Changing a nanobody step by step against an Asgard elongation factor 1-beta

A methionine, the second of two in a row, sits on a strand near the C-terminus of this target, elongation factor 1-beta from the Asgard group (the sequence may cover just one domain). The site around it combines hydrophobic strand residues with an acidic loop and helix. The binder was a nanobody, numbered here sequentially along the chain and not by an antibody scheme.

Target sequence: MGDKRLMAIMKVLPEGTEVDLDKLQENIIKSLPDKFEVIKETFKREYVAFGLEALQFRVFCPDYEGITDELEDLLNKIPNVQRSEMLMMSVTKL

Starting nanobody: QVQLQESGGGLVQAGGSLRLSCAASGSSESIDSMGWYRQAPGKQREFVAISIDDKPYYAGSVKGRFTISRDNAKNTVYLQMNSLEPEDTAVYYCNVFLEDVFYWGQGTQVTVSA

The two are predicted to dock like this:
Amino acid sequence: MGDKRLMAIMKVLPEGTEVDLDKLQENIIKSLPDKFEVIKETFKREYVAFGLEALQFRVFCPDYEGITDELEDLLNKIPNVQRSEMLMMSVTKL
Amino acid sequence: QVQLQESGGGLVQAGGSLRLSCAASGSSESIDSMGWYRQAPGKQREFVAISIDDKPYYAGSVKGRFTISRDNAKNTVYLQMNSLEPEDTAVYYCNVFLEDVFYWGQGTQVTVSA
């Protein structure tokens, strides 16, 4: 890893408007393996449509092939997640 | 300051291919990462692919169909887009990270017709 880490901005769309986004945020934090460092203070809600909101957040990721697939798969398996999307993947300096 | 020159967008039928290019100029330093993002009408910009230290990373929706590559001598990144689908219709943006600064291109329109 040297002086740099990979950082992703993820968007998580809940299954419906009835999903408690505070609980979903907690589930995301506890469900991801320790190698993913979720930055809690970066969680925000984004209006999508028809009263539905998505969660966005930043997470530091290990640098290896397949990491983006793994992260998306892990998020998609969390209860009440319709889908996840990666909005950005970048390098950041420590 | 880095300047980005994008090219290769256009109109193509479903199943077709396009190759996008983005040349970075204005810096003699090696570029940490070069990549592609896209924004469809009414949607947020989303990640497509990135080359970091010549390792490629892909969004799940394009894996197996799109290939990112770079020519470090020309500071140019390419996106080969195969098996295009109407859902790939978007403005595609080049992104470069250099010396802790992100640079964005102006975007190139890709339209995939049924």
């Amino acid at each position: 890893m040297g002086d740099k880490r990979l950082m992703a901005i993820m968007k998580v769309l809940p299954e419906g408007t009835e999903v408690d986004l505070d609980k979903l945020q907690e589930n995301i934090i506890k469900s991801l393996p320790d190698k993913f460092e979720v930055i809690k203070e970066t969680f925000k809600r984004e209006y999508v449509a028809f009263g539905l909101e998505a969660l966005q957040f930043r997470v530091f990721c290990p640098d290896y092939e397949g990491i983006t697939d793994e992260l998306e798969d892990l998020l998609n398996k969390i209860p009440n997640v319709q889908r996840s999307e990666m909005l950005m993947m970048s390098v950041t300096k420590l | 300051q880095v300047q980005l020159q994008e090219s290769g967008g256009g109109l193509v039928q479903a199943g077709g291919s396009l190759r996008l290019s983005c040349a970075a100029s204005g810096s003699s330093e090696s570029i940490d990462s070069m990549g592609w993002y896209r924004q469809a009408p009414g949607k947020q910009r989303e990640f497509v692919a990135i080359s970091i230290d010549d390792k490629p990373y892909y969004a799940g929706s394009v894996k197996g169909r799109f290939t990112i590559s770079r020519d470090n001598a020309k500071n140019t990144v390419y996106l080969q887009m195969n098996s295009l689908e109407p859902e790939d219709t978007a403005v595609y943006y080049c992104n470069v990270f250099l010396e802790d600064v992100f640079y964005w291109g102006q975007g190139t329109q890709v339209t995939v017709s049924a």

All structures and outcomes were computed, not measured, with each shift in binding reflecting how a structure prediction rated that variant's interface. The starting nanobody, which could not be placed on the target with confidence, served as the first lead, and each trial was made on the current lead and compared with it.

Trial 1. Lys55→Arg, in the nanobody's CDR2, left predicted binding about the same. The change kept the positive charge while replacing an amine with a broader guanidinium group. Neither version docked convincingly, so there were no reliable contacts to compare, and Lys55 stayed.

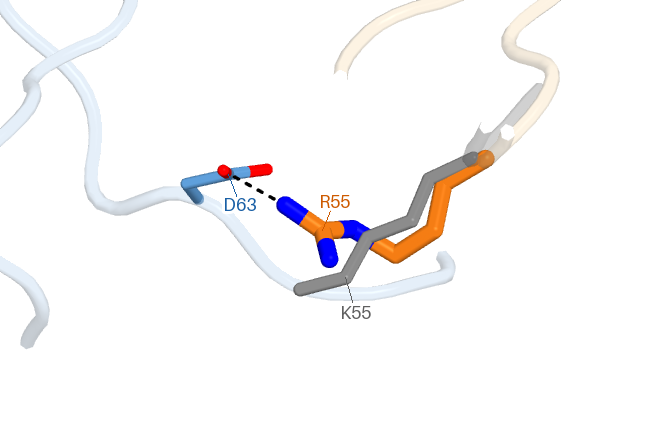
Lys55→Arg with the target's Asp63, showing the old side chain in gray, the new one in orange and target residues in blue. These views use one predicted model apiece and draw its polar contacts as dashes; a bond that most other predictions lack is treated as absent in the text.

Trial 2. Ile50→Thr, also in CDR2, scored level with the current lead. Threonine is branched like isoleucine but smaller and more polar. It just grazed the target's Met89, whereas the starting design had offered no dependable contacts to describe. So light a touch brought no predicted benefit, and the change was not kept.

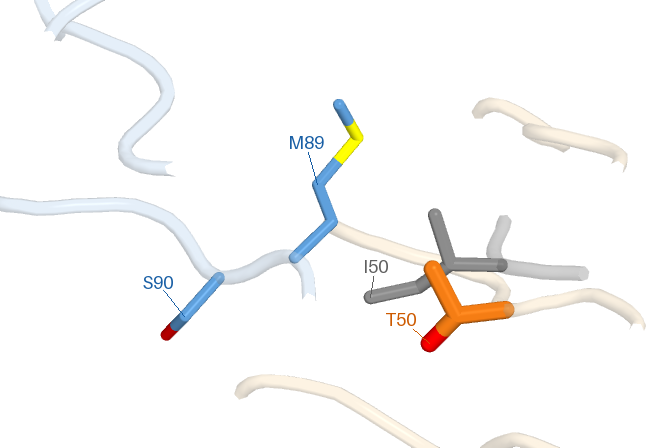
Ile50→Thr with Met89 and Ser90 of the target.

Trial 3. Ser33→Arg, in CDR1, was predicted to diminish binding. A very small side chain became a long, charged one, which may have been hard to accommodate. The binder's placement was uncertain both before and after, however, so no particular contact could be blamed. Ser33 remained.

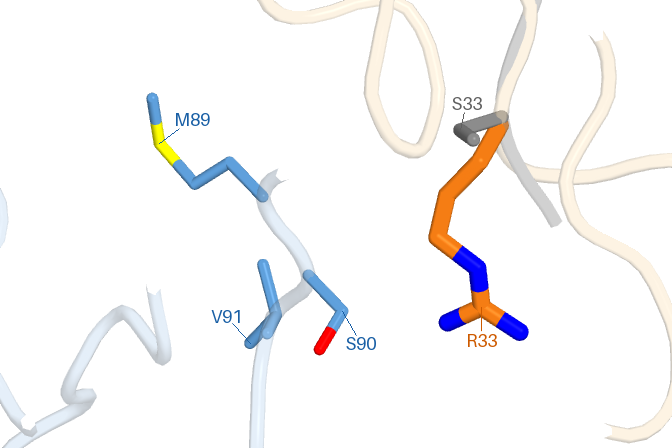
Ser33→Arg with the target's Met89, Ser90 and Val91, the old binder laid onto the new pose.

Trial 4. Asp100→Arg, in CDR3, scored below the current lead. This reversed the charge and added bulk. One might expect an extra positive charge to help against an acidic protein, but overall charge says little about the surroundings of any one side chain. With neither model settled, the cause stayed unclear, and the change was dropped.

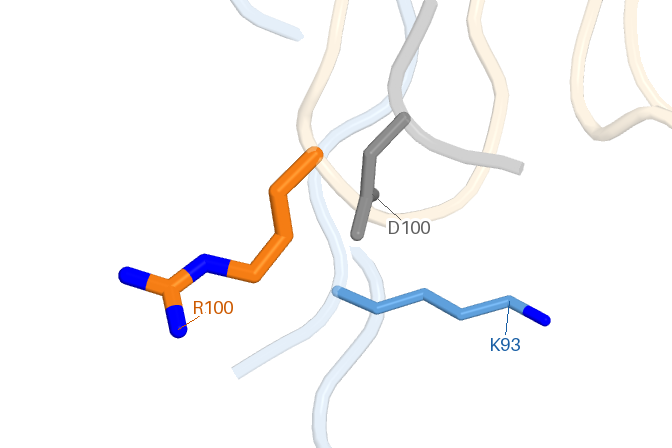
Asp100→Arg with the target's Lys93.

Trial 5. Tyr57→His, in CDR2, was predicted to boost binding. The nanobody now took up a credible position, with His57 resting against the target's Leu6, Thr68 and Met89 and hydrogen bonding to its Asp63. Histidine's compact ring can lie against nonpolar groups while offering a ring NH to a carboxylate, which probably suited this border between hydrophobic strands and an acidic loop. Tyrosine is longer and carries its polar group farther out, though its own contacts could not be established. The His57 variant became the current lead.

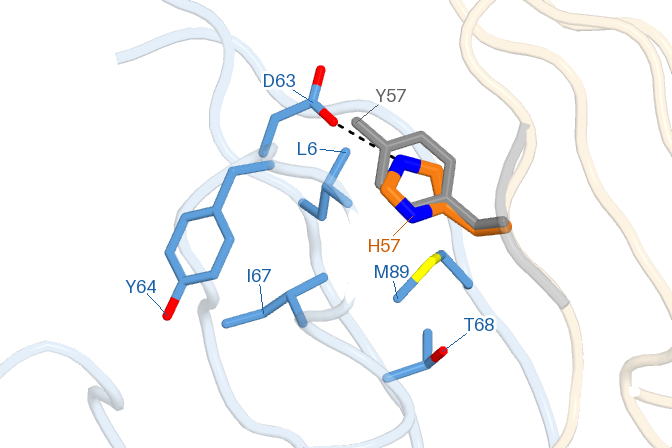
Tyr57→His among the target's Leu6, Asp63, Tyr64, Ile67, Thr68 and Met89.

Trial 6. Ile50→Glu + Ile52→Thr, both in CDR2, made no appreciable difference to predicted binding. In the current lead, Ile50 lay against the target's Met89, and Ile52 against its Leu6 and Val91. In the variant, the nanobody docked differently: Glu50 formed a salt bridge with the target's Arg58, and Thr52 had no consistent partner. The tie therefore compared different binding arrangements and did not show that glutamate could do isoleucine's job at Met89. Neither change was retained.

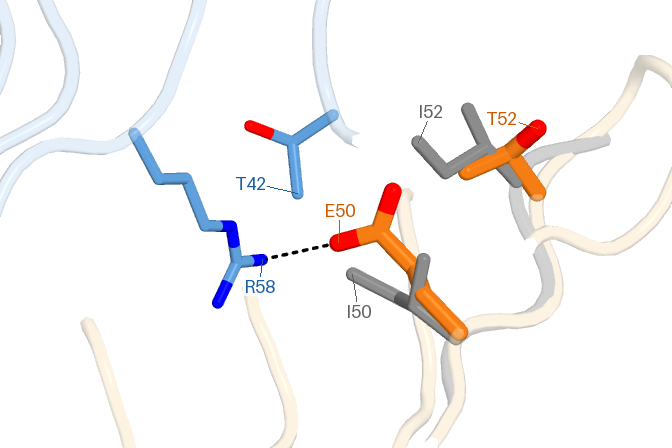
Ile50→Glu + Ile52→Thr with the target's Thr42 and Arg58, the old binder laid onto the new pose.

Trial 7. With Val101→Gly, in CDR3, the design scored below the current lead. Val101 had made no lasting contact with the target, yet the glycine variant could no longer be placed reliably. Lost contacts did not explain this. Glycine gives a backbone much more freedom, so the valine may have helped hold the loop in shape, and it was kept.

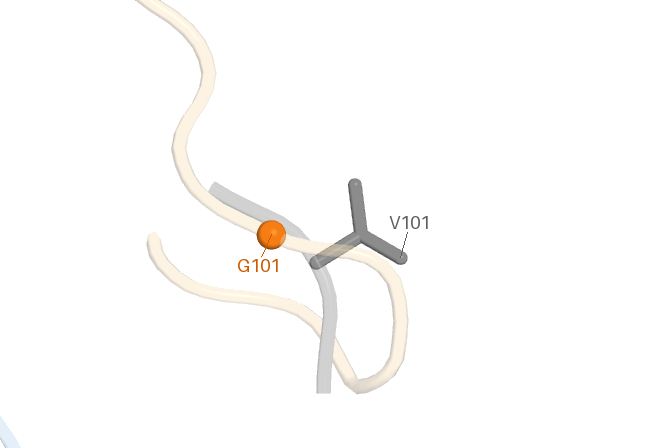
Val101→Gly, with no target residue near enough to be drawn.

Trial 8. Asp100→Ala was essentially neutral for predicted binding. The binder's aspartate had only brushed the target's Lys93, and alanine made no persistent contact. Opposite charges that hardly meet may contribute little, particularly when exposed to water. The current lead stood.

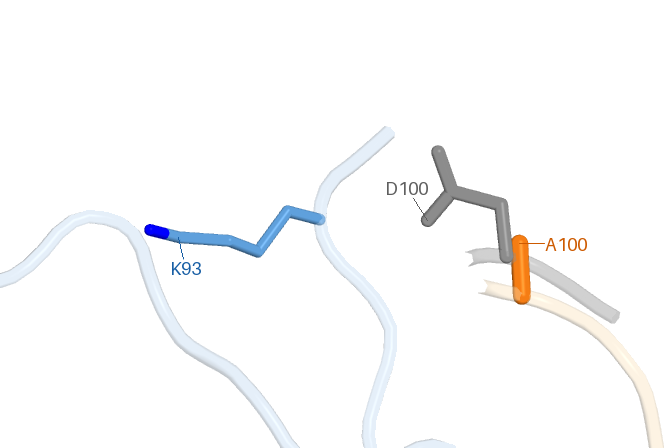
Asp100→Ala with Lys93 of the target.

Trial 9. Ile52→His + Tyr58→Lys, both in CDR2, was predicted to diminish binding. Ile52 had been leaning on the target's Leu6 and Val91, while Tyr58 had hydrogen bonded through its backbone to the target's Thr68. After the changes, the docking became uncertain. Lysine could in principle make the same backbone bond, but losing an aromatic side chain might have disturbed the local structure, or the histidine ring might have fitted poorly. The two effects could not be separated, and both changes were discarded.

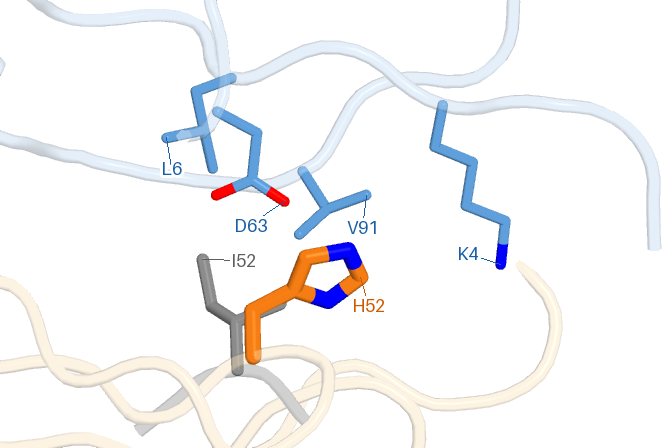
Ile52→His with the target's Lys4, Leu6, Asp63 and Val91.

Trial 10. His57→Met scored far below the current lead. Histidine had combined packing on the target's Leu6, Thr68 and Met89 with a hydrogen bond to Asp63, and with methionine there was no trustworthy binding arrangement. Methionine is hydrophobic and flexible, and its side chain cannot donate that hydrogen bond. Together with the earlier result for tyrosine, this suggested that the position needed both a compact ring and a well-placed donor. His57 stayed.

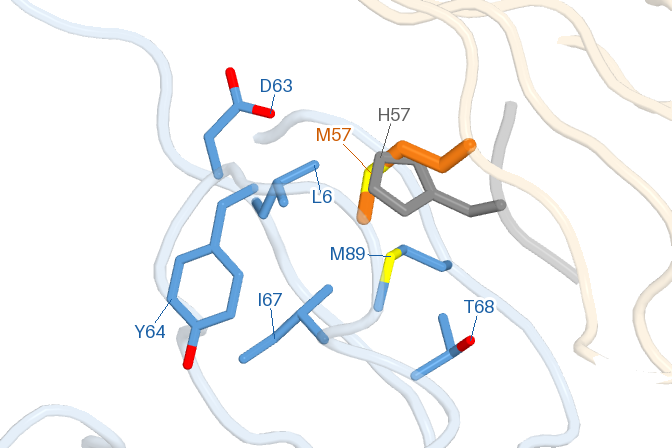
His57→Met with the target's Leu6, Asp63, Tyr64, Ile67, Thr68 and Met89.

Trial 11. Ile50→Tyr + Ala59→Tyr, both in CDR2, came out below the current lead. Ile50 had rested on the target's Met89, and Ala59 had been at the very edge of contact with its Glu72. With both tyrosines present, the model lost confidence in where the nanobody sat. The added rings may have crowded the interface, although either could have been responsible. The pair was not carried forward.

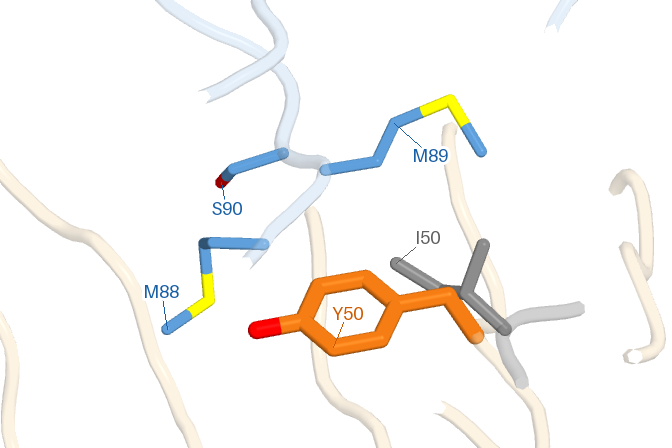
Ile50→Tyr with the target's Met88, Met89 and Ser90.

Trial 12. Asp53→Arg, in CDR2, left predicted binding roughly where it was. The binder's Asp53 had formed a salt bridge with the target's Lys4, which the arginine only skimmed. Meanwhile, the binder's Lys55 gained contact with the target's Asp63. That gain may have offset the loss, or the salt bridge may never have been worth much. Asp53 was retained.

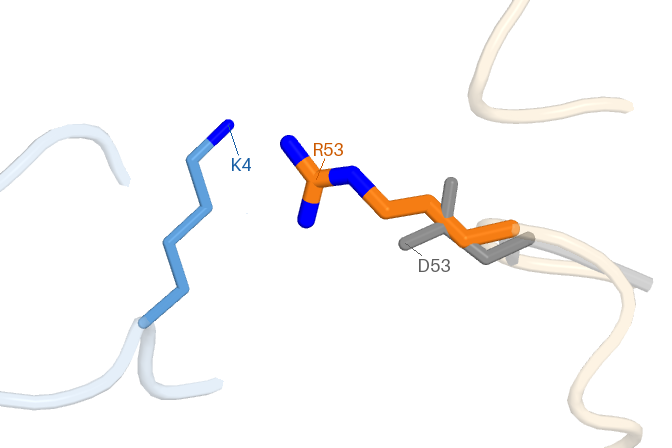
Asp53→Arg with the target's Lys4.

Trial 13. Asp100→Gln scored on a par with the current lead. Like alanine, glutamine gave up the faint contact with the target's Lys93 and found no stable replacement. The acid thus appeared dispensable, although arginine had been predicted to do harm here in the starting design. The change was not adopted.

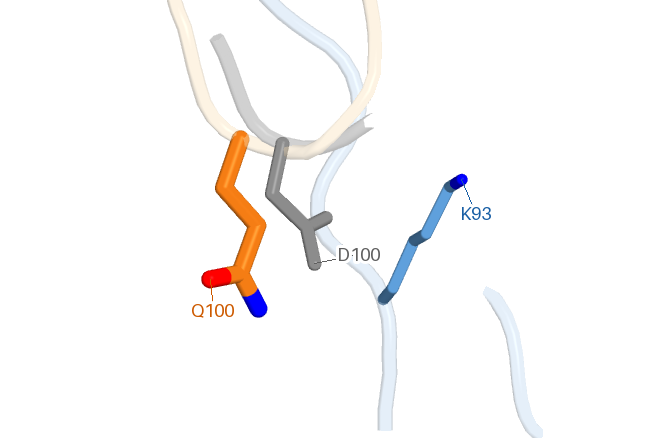
Asp100→Gln with the target's Lys93.

Trial 14. Ser33→Ala, in CDR1, had no real effect on predicted binding. Both residues made only glancing contact with the target's Val91, so the serine hydroxyl seemed to add little. Given the earlier decline with arginine, small size may have mattered more here than polarity. Ser33 stayed in place.

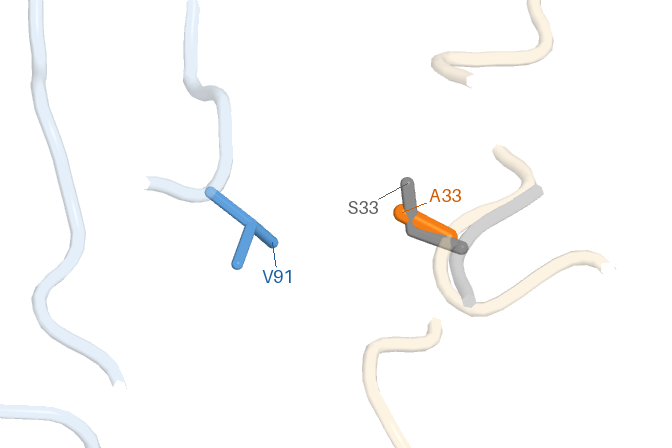
Ser33→Ala with the target's Val91.

Trial 15. Phe97→Gln, in CDR3, was predicted to boost binding by a large margin. Phenylalanine had packed against the target's Val91. Glutamine preserved that packing and added a hydrogen bond to the same residue's backbone. A strand can expose polar backbone groups even where its side chains are hydrophobic, and an amide can satisfy them in a way a phenyl ring cannot. That was the likely source of the gain, and Gln97 joined His57 in the current lead.

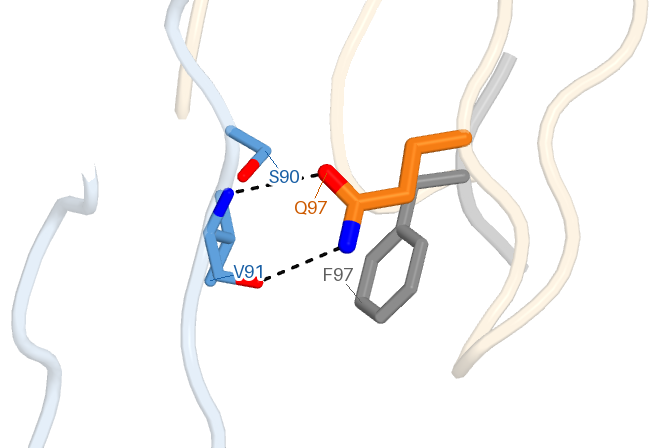
Phe97→Gln with the target's Ser90 and Val91.

Trial 16. Asp32→Thr + Ile52→Glu, in CDR1 and CDR2 respectively, scored above the current lead. Asp32 had scarcely reached the target's Val91, whereas Thr32 packed against it, plausibly because a methyl-bearing side chain suits valine better than a carboxylate does. Glu52 kept isoleucine's contact with Val91 but lost the one with Leu6, and it placed a negative charge near the target's Asp63. At the same time, the binder's Asp53 ceased to sit close to Asp63, so one potential repulsion replaced another. Neither change was tested alone, so the credit belonged to the pair, and both were kept.

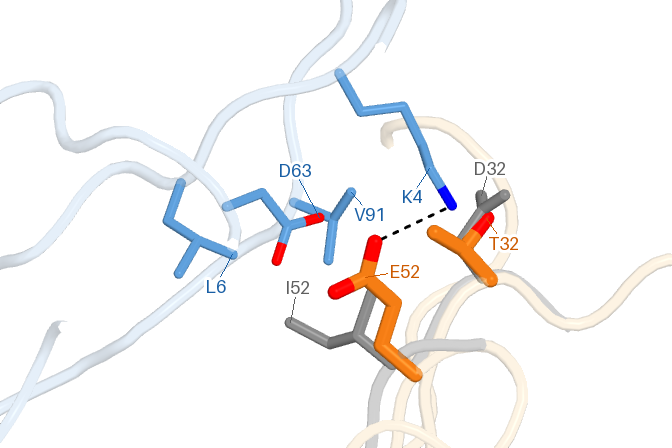
Asp32→Thr + Ile52→Glu with the target's Lys4, Leu6, Asp63 and Val91.

The best design overall carried Asp32→Thr + Ile52→Glu + Tyr57→His + Phe97→Gln. It scored far above the starting nanobody, and its interface was modelled with confidence.

Final nanobody: QVQLQESGGGLVQAGGSLRLSCAASGSSESITSMGWYRQAPGKQREFVAISEDDKPHYAGSVKGRFTISRDNAKNTVYLQMNSLEPEDTAVYYCNVQLEDVFYWGQGTQVTVSA

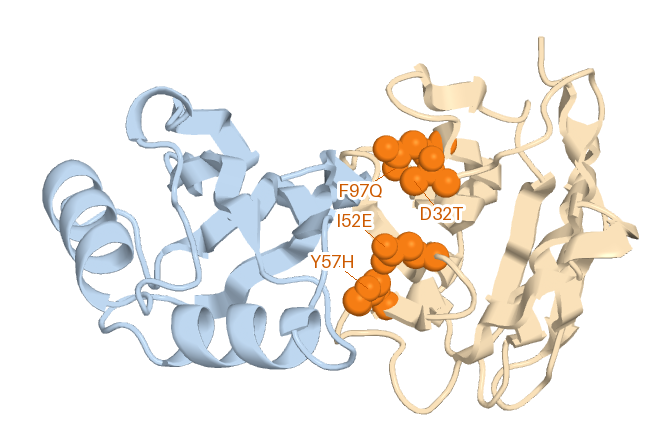
The whole final complex, with the target in pale blue, the binder in pale orange and the side chains that differ from the start as orange spheres.

For this target, the predictions favored a binder that covered the strand from Met86 to Val91 and met its backbone as well as its side chains. The clearest preferences were histidine at binder position 57, packing on the target's Leu6 while hydrogen bonding to Asp63, and glutamine at 97, both packing on Val91 and bonding to its backbone. Thr32 and Glu52 also lay against Val91 and were favored as a pair.

Unchanged residues carried much of the remaining modelled interface. Along the strand, the binder's Phe47 made backbone hydrogen bonds with the target's Met86 and Leu87 and packed on Met86 and Met89. The binder's Tyr37 rested on Met88 and bonded to the backbone of Met89, its Ile50 touched Met89, and its Phe102 covered Met88 and Ser90. Around this hydrophobic center, the binder's Gln44 hydrogen bonded to the target's Lys11 and Gln56, and its Lys55 and Lys63 formed salt bridges with Asp63 and Asp69 respectively. The backbones of binder residues 58 and 60 bonded to the target's Thr68 and Glu72.

The predictions argued against methionine or tyrosine at binder position 57, glycine at 101 and, in the starting design, arginine at 33 or 100. They also disfavored the pairs His52 + Lys58 and Tyr50 + Tyr59. The binder's Glu46 and Glu52 remained near like charges, the target's Glu85 and Asp63, so these are places to be wary of adding more negative charge, although removing it from the final design was never tested.